Q: The target is the DUF4252 domain-containing protein from Apibacter adventoris.

Target sequence: MNRKCLLLTLFLLGFIISGYSQDKLFDKFAHKNEVTSISVSKFLLKMIPDFDKQGIYISKVSDKIESAQMLYTSDKSLAKRMKKQTNKYATNKDYEAVFNRTHDTFSPSTFIKKDPDNKQYIDQTILFFDKGNHFFLIRIDGDNLTLEDVKNLLNK

Starting nanobody, numbered sequentially: QVQLQESGGGLVQPGGSLRLSCAASGRTVRIQAMSWFRQAPGKEREFVATAFGNGGLTFYADSVQGRFTVSRDNAKNTVYLQMNSLKPEDTAVYYCAIDANYSSGKQFDYWGQGTQVTVSS

Backbone model:
């Protein structure tokens, strides 16, 4: 491999590794004025244990979360579009639905993508959650996260 | 790029009130969250309160819930912490922090230098 090809290969790998995580679903909504977008590092998850009060029990699995992104809106019509697009995106990208008996009788609000090399673990969880007039679309990027861990996010 | 200036700290008796403020200046396009943290001598820094977005969504540490109120003046890029019913255990240096980059993956990009709050008889 010549030096020009090696440098181009390393540049492309660096570009991919440097966090051009192309989550088109989240990017579509993150730029809207009605949407607040919060990127949550592993460090911050340990410093703000209060997500549990919003019904997302991140504290139960915080040691297994590499990163998270939360989109928030109080706009009901936008939130309906976000949920519809989430369901469409998850179906098109081969996510698996995780049904929560309390909320999911008709439309799932939690989706997982398993580690392709070790299917007992989950690389990513996407969830749509509402509490009152507050609507959340959350992506959690995990390290050795299990299905039980995902269920614990959703239960007290 | 962004400077944070905290004010409003001081000495107050138990049961008293203080209002902290923190103004963000510099080249920010959009501030996603404005937060307060505190650190008492010999302890790790702990979360106090945060205001997300335009300030409609707020979070509080259990130890301050019901006594402290966080708010934002978005026109001034300023966050406030109204501290009521102060207790000696609220004694700490209070830090302001903001998250200005939603796409960077970095949380709380900028921190202030802190302001001392002392609650004692």
């Amino acid at each position: 491999m010549n030096r020009k090809c090696l440098l181009l290969t390393l540049f492309l790998l660096g570009f991919i590794i440097s966090g051009y995580s192309q989550d088109k679903l989240f990017d579509k909504f993150a730029h809207k004025n009605e949407v607040t977008s919060i990127s949550v590092s592993k460090f911050l998850l340990k410093m703000i244990p209060d997500f549990d009060k919003q019904g997302i029990y991140i504290s139960k699995v915080s040691d297994k979360i590499e990163s998270a992104q939360m989109l928030y809106t109080s706009d009901k019509s936008l939130a309906k579009r976000m949920k519809k697009q989430t369901n469409k995106y998850a179906t098109n990208k081969d996510y698996e639905a995780v049904f929560n008996r309390t909320h999911d009788t008709f439309s799932p609000s939690t989706f997982i993508k398993k580690d392709p090399d070790n299917k007992q673990y989950i690389d990513q969880t996407i969830l749509f959650f509402d509490k009152g007039n507050h609507f959340f679309l959350i992506r959690i990027d995990g390290d050795n996260l299990t299905l039980e861990d995902v269920k614990n996010l959703l239960n007290k | 790029q962004v400077q944070l200036q905290e004010s409003g700290g001081g000495l107050v008796q138990p049961g008293g009130s203080l209002r902290l403020s923190c103004a963000a200046s510099g080249r920010t396009v959009r501030i996603q969250a404005m937060s307060w943290f505190r650190q008492a001598p010999g302890k790790e820094r702990e979360f106090v309160a945060t205001a997300f977005g335009n300030g409609g969504l707020t979070f509080y540490a259990d130890s301050v819930q019901g006594r402290f109120t966080v708010s934002r003046d978005n026109a001034k890029n300023t966050v406030y912490l109204q501290m009521n019913s102060l207790k000696p255990e609220d004694t700490a240096v209070y830090y302001c922090a903001i998250d200005a980059n939603y796409s960077s993956g970095k949380q709380f990009d900028y921190w202030g230098q802190g302001t001392q709050v002392t609650v004692s008889s």

A: The structures here are computer models, so every binding effect drawn from them is a prediction rather than a measurement.

Q: If we mutate the binder's D to W at position 99, do we lose affinity?

A: No, we are predicted to gain it. In CDR3, D99 only grazes the target's I38 and S39, whereas W99 rests against both and reaches V40, L44 and M47 as the binder shifts. A large aromatic ring probably suits this mostly hydrophobic patch better than a short acid. W99 is carried forward.

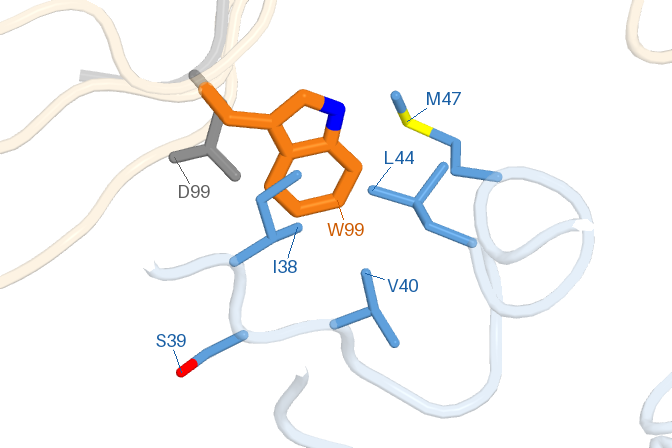
D to W at position 99 beside target I38, V40, L44 and M47, with the old side chain gray, the new one orange and target residues blue. Each close-up shows one of several predicted models, with close polar atoms joined by dashes; a bond that most other predictions lack is treated as absent in the text.

Q: What happens to binding when the binder also carries D to I at position 109?

A: It is predicted to improve greatly. D109, also in CDR3, hardly reaches the target's L44. With another shift in pose, I109 packs against target L44 and M47 and forms a backbone-to-backbone hydrogen bond with target I16. Removing a second charge from beside a greasy surface plausibly helps. The best design so far now has W99 and I109.

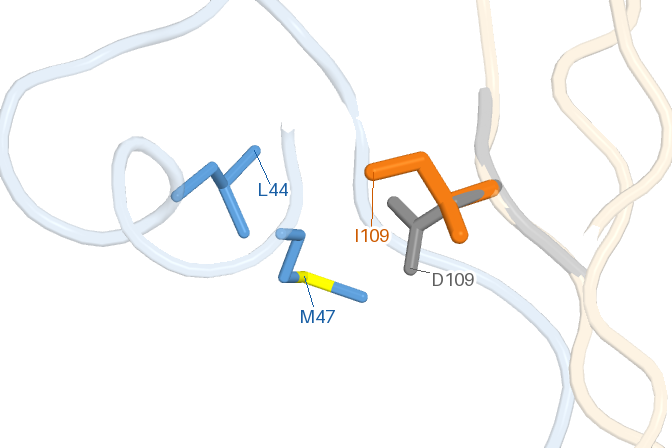
D to I at position 109 near target L44 and M47, with the old binder overlaid on the new pose.

Q: Is binding preserved, improved or reduced following G to D at position 56?

A: Preserved, in the prediction. G56 in CDR2 just brushes the target's H134, while D56 hydrogen-bonds to target Y72 and S74. Those bonds may only repay the cost of pulling an acid out of water. G56 stays.

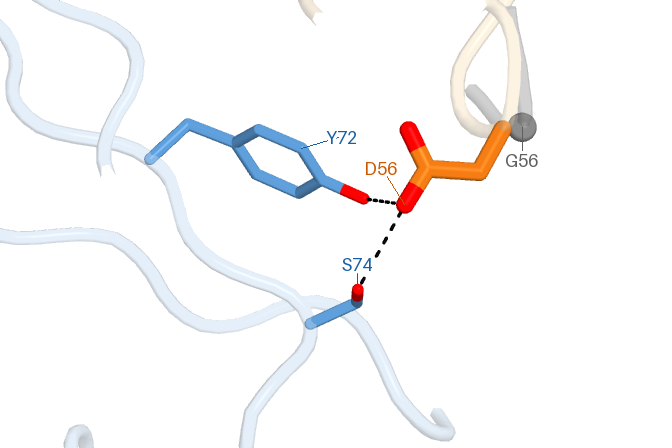
G to D at position 56, with target Y72 and S74.

Q: Do we lose affinity with L to I at position 57, I to M at 109 and Y to V at 110?

A: Yes, predicted affinity falls. In CDR2, I57 keeps leucine's contacts with the target's Y72, H134 and F136. In CDR3, M109 retains target M47 but loses L44 and the bond to I16, and V110 gives up tyrosine's contact with target F15. The pose also moves, and no single mutation can be blamed. None is kept.

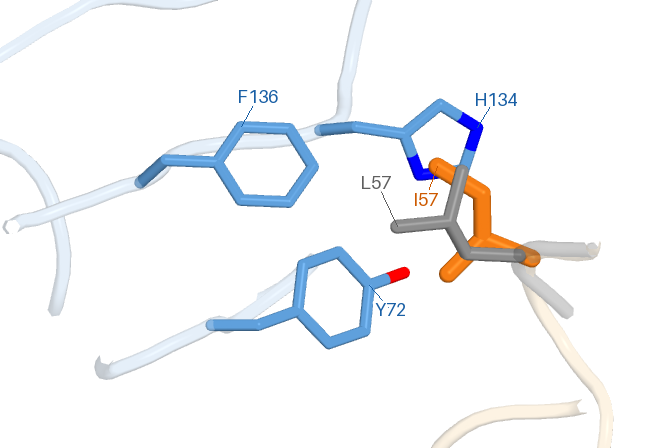
L to I at position 57, with target Y72, H134 and F136.

Q: How does binding respond to F to P at position 108?

A: It probably deteriorates. F108 in CDR3 lies against the target's F15 and I17, while proline only skims I16, I17 and S18. Binder Q107 gains hydrogen bonds to target S37 and S39, but these apparently cannot offset the lost packing or a stiffer loop. F108 stays.

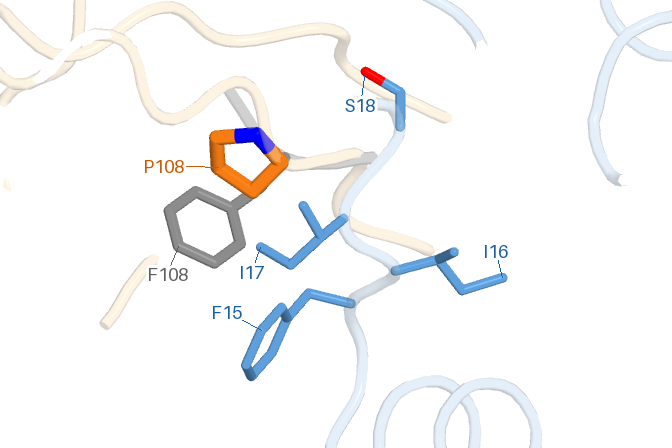
F to P at position 108, with target F15 through S18.

Q: Does Q to L at position 32 preserve, improve or reduce binding?

A: It sharply reduces predicted binding. Q32 in CDR1 hydrogen-bonds to the backbone of the target's S37, in a strand. Leucine keeps the contact with target T36 and adds I38, but its side chain cannot make that bond. Binder R30 and F37 each lose a contact too, suggesting that the glutamine helps seat the binder. Q32 stays.

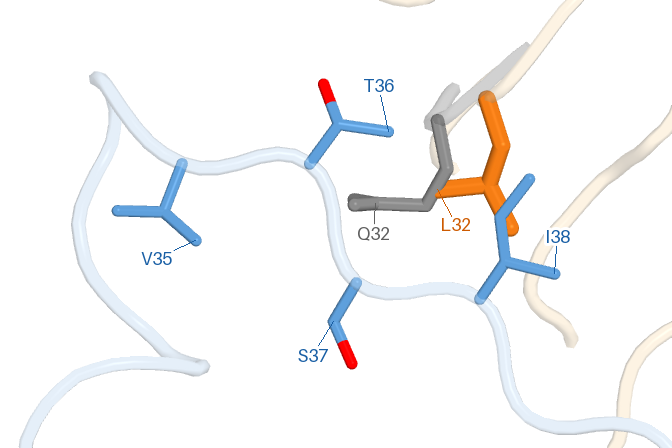
Q to L at position 32, with target V35 through I38.

Q: If we change L to T at position 57, do we lose affinity?

A: Yes, the predicted loss is large. Threonine still touches the target's Y72 and H134 and adds a hydrogen bond to Y72, but misses F136, and binder W99 loses target V40. This aromatic patch seems to need more bulk than threonine offers. We keep L57.

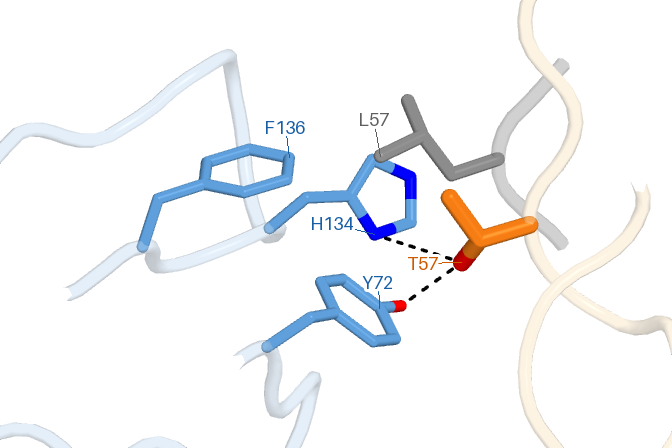
L to T at position 57, with target Y72, H134 and F136.

Q: What happens to binding with A to S at position 33?

A: It probably weakens. Either residue at this CDR1 position makes only glancing contact with the target's I38, and binder Q107 even gains a hydrogen bond to target S39. The contacts don't explain the decline. A33 stays.

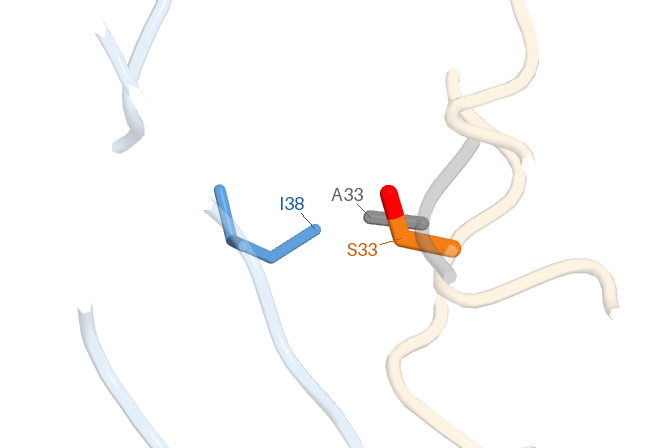
A to S at position 33, with target I38.

Q: Is binding preserved, improved or reduced after F to P at position 59?

A: Reduced, according to the model. F59 in CDR2 covers the target's P49, F51 and Q54, but proline reaches only P49, and binder I109 slips off target M47. Proline may be too small here or distort the binder's backbone. We keep F59.

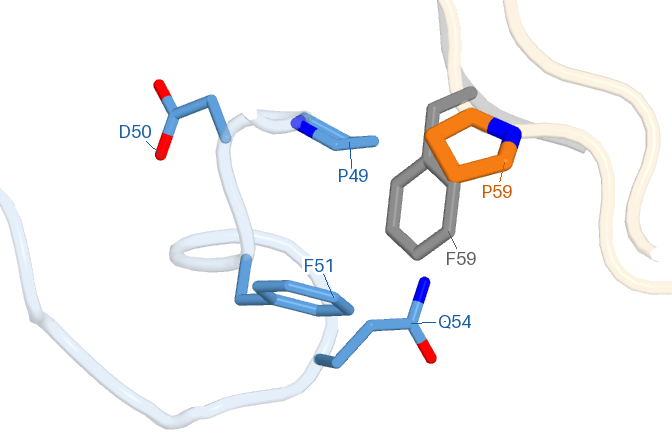
F to P at position 59, with target P49, F51 and Q54.

Q: Do we lose affinity by combining F to Y at position 52, G to L at 53 and F to L at 59?

A: Yes, predicted affinity drops steeply. All three sit in CDR2. Y52 trades the target's P49 and F51 for I38 and a hydrogen bond to the M47 backbone. L53 loses glycine's backbone bond to target T36, and L59 keeps only target P49. With the pose shifting too, the causes cannot be separated. The set is dropped.

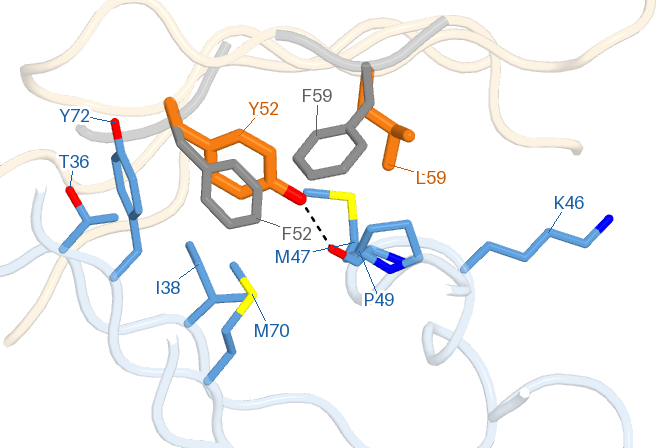
F to Y at position 52 and F to L at 59, with target residues including I38, M47, P49, M70 and Y72.

Q: What happens to binding with L to I at position 57, F to M at 59 and F to W at 108?

A: It is expected to deteriorate badly. I57 again keeps leucine's partners, M59 loses the target's Q54, and W108 finds no lasting contact where phenylalanine meets target F15 and I17. The binder shifts, and its I109 leaves target M47. Thinner packing overall may be responsible, and none of these is retained.

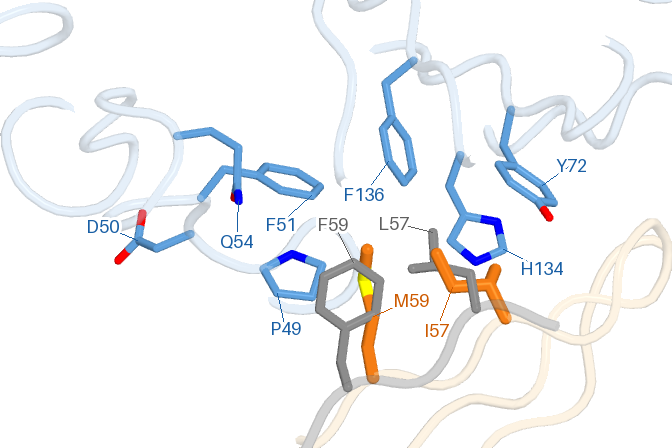
L to I at position 57 and F to M at 59, with target P49, F51, Q54, Y72, H134 and F136.

Q: Is binding preserved, improved or reduced by Y to W at position 110?

A: It is predicted to be preserved. Tyrosine leans on the target's F15, while tryptophan has no consistent partner, so that contact appears dispensable. With nothing gained, Y110 stays.

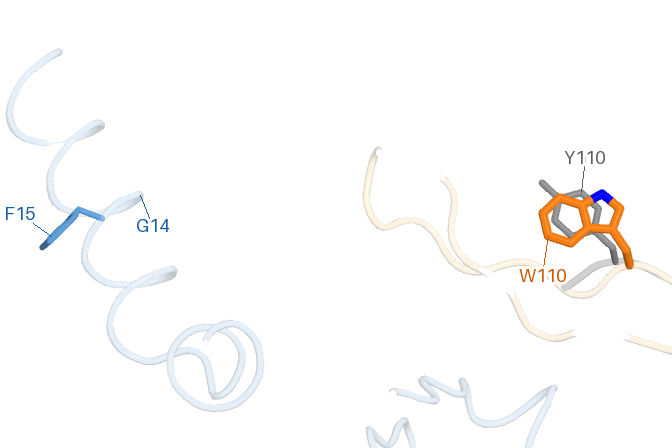
Y to W at position 110, with target G14 and F15.

Q: If we make R to P at position 30, G to M at 56 and Y to L at 110, do we lose affinity?

A: Yes, a great deal in the prediction. R30 in CDR1 hydrogen-bonds to the backbone of the target's H31, K32 and V35, and proline loses all of that. M56 only grazes target T36 and Y72, L110 loses target F15, and the binder adopts a different pose. The missing arginine is a plausible cause, though it is not tested alone. We keep none.

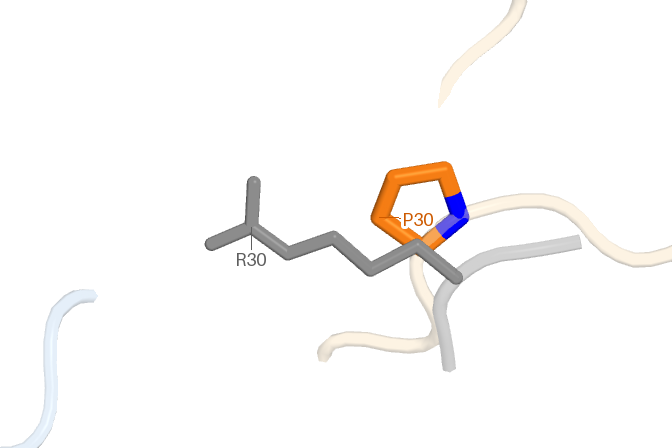
R to P at position 30, with the old binder overlaid on the new pose and no target residue near enough to draw.

Q: What happens to binding with G to N at position 53, L to Y at 57 and F to H at 59?

A: It probably improves. N53 hydrogen-bonds to the target's T36, as glycine's backbone did. Y57 keeps leucine's partners, adds target P49 and hydrogen-bonds to target K131. H59 gives up target F51 and Q54 but bonds to the backbone of K46 and M47. In the shifted pose, binder N54 also engages target N33, E34 and T36. Combining packing with polar bonds may explain the gain, but the credit is shared. All three are carried forward.

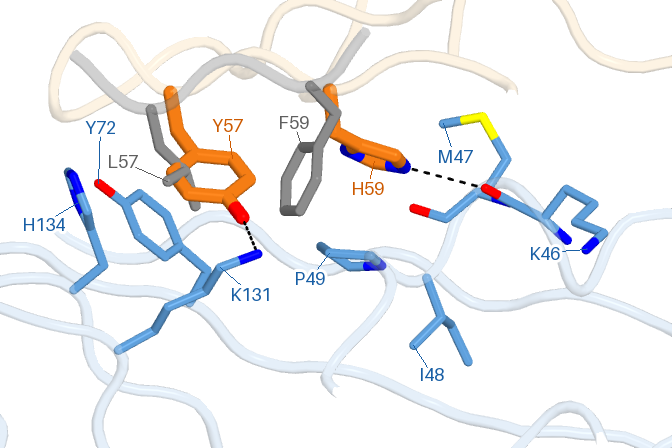
L to Y at position 57 and F to H at 59, with target K46, M47, P49, Y72, K131 and H134.

Q: Is binding preserved, improved or reduced following T to V at position 50, G to K at 55 and G to L at 105?

A: Greatly reduced, as modelled. Beforehand, T50 in CDR2 packs against the target's M47, G55 lies near target Y72, S74 and H134, and G105 in CDR3 brushes target H31. The variant has no reliable pose, so its contacts cannot be read. Replacing glycines might disturb the loops, but that is speculation. The set is rejected.

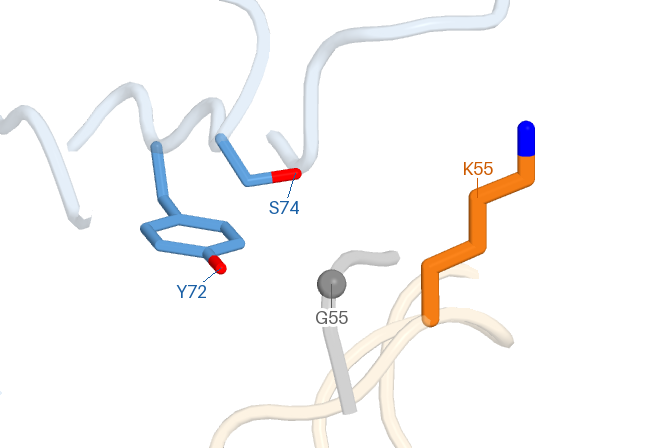
G to K at position 55 near target Y72 and S74, with the variant overlaid on the earlier design's pose.

Q: Which design is best overall?

A: The one with N53, Y57, H59, W99 and I109, which has a confidently modelled interface and far better predicted binding than the start.

Its sequence is: QVQLQESGGGLVQPGGSLRLSCAASGRTVRIQAMSWFRQAPGKEREFVATAFNNGGYTHYADSVQGRFTVSRDNAKNTVYLQMNSLKPEDTAVYYCAIWANYSSGKQFIYWGQGTQVTVSS

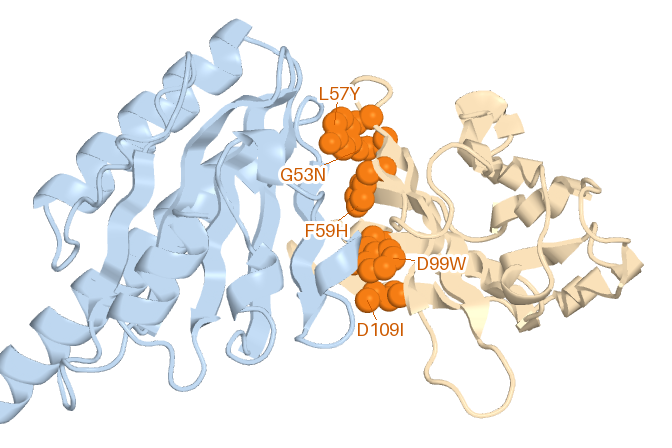
The final complex, with the target pale blue, the binder pale orange and the mutated side chains as orange spheres.

Q: What does this target want from a binder?

A: The predictions favor hydrophobic cover for the target's I38, V40, L44 and M47, supplied by binder W99 and framework F37 and F47. They also favor I over D at binder position 109, although it is not among the final design's main contacts. Around target M70, Y72, H134 and F136, they favor bulky side chains such as binder F52 and Y57.

Polar partners suit the target's exposed backbone: binder R30, Q32 and Q107 along the stretch from target K32 to S39, and binder H59 at target K46 and M47. Binder N53 and N54 add bonds to target T36.

The predictions argue against acids at binder positions 99 and 109, leucine at 32, serine at 33, threonine at 57 and proline at 59 or 108. An extra hydrogen bond alone is no assurance of better predicted binding, especially when it costs packing.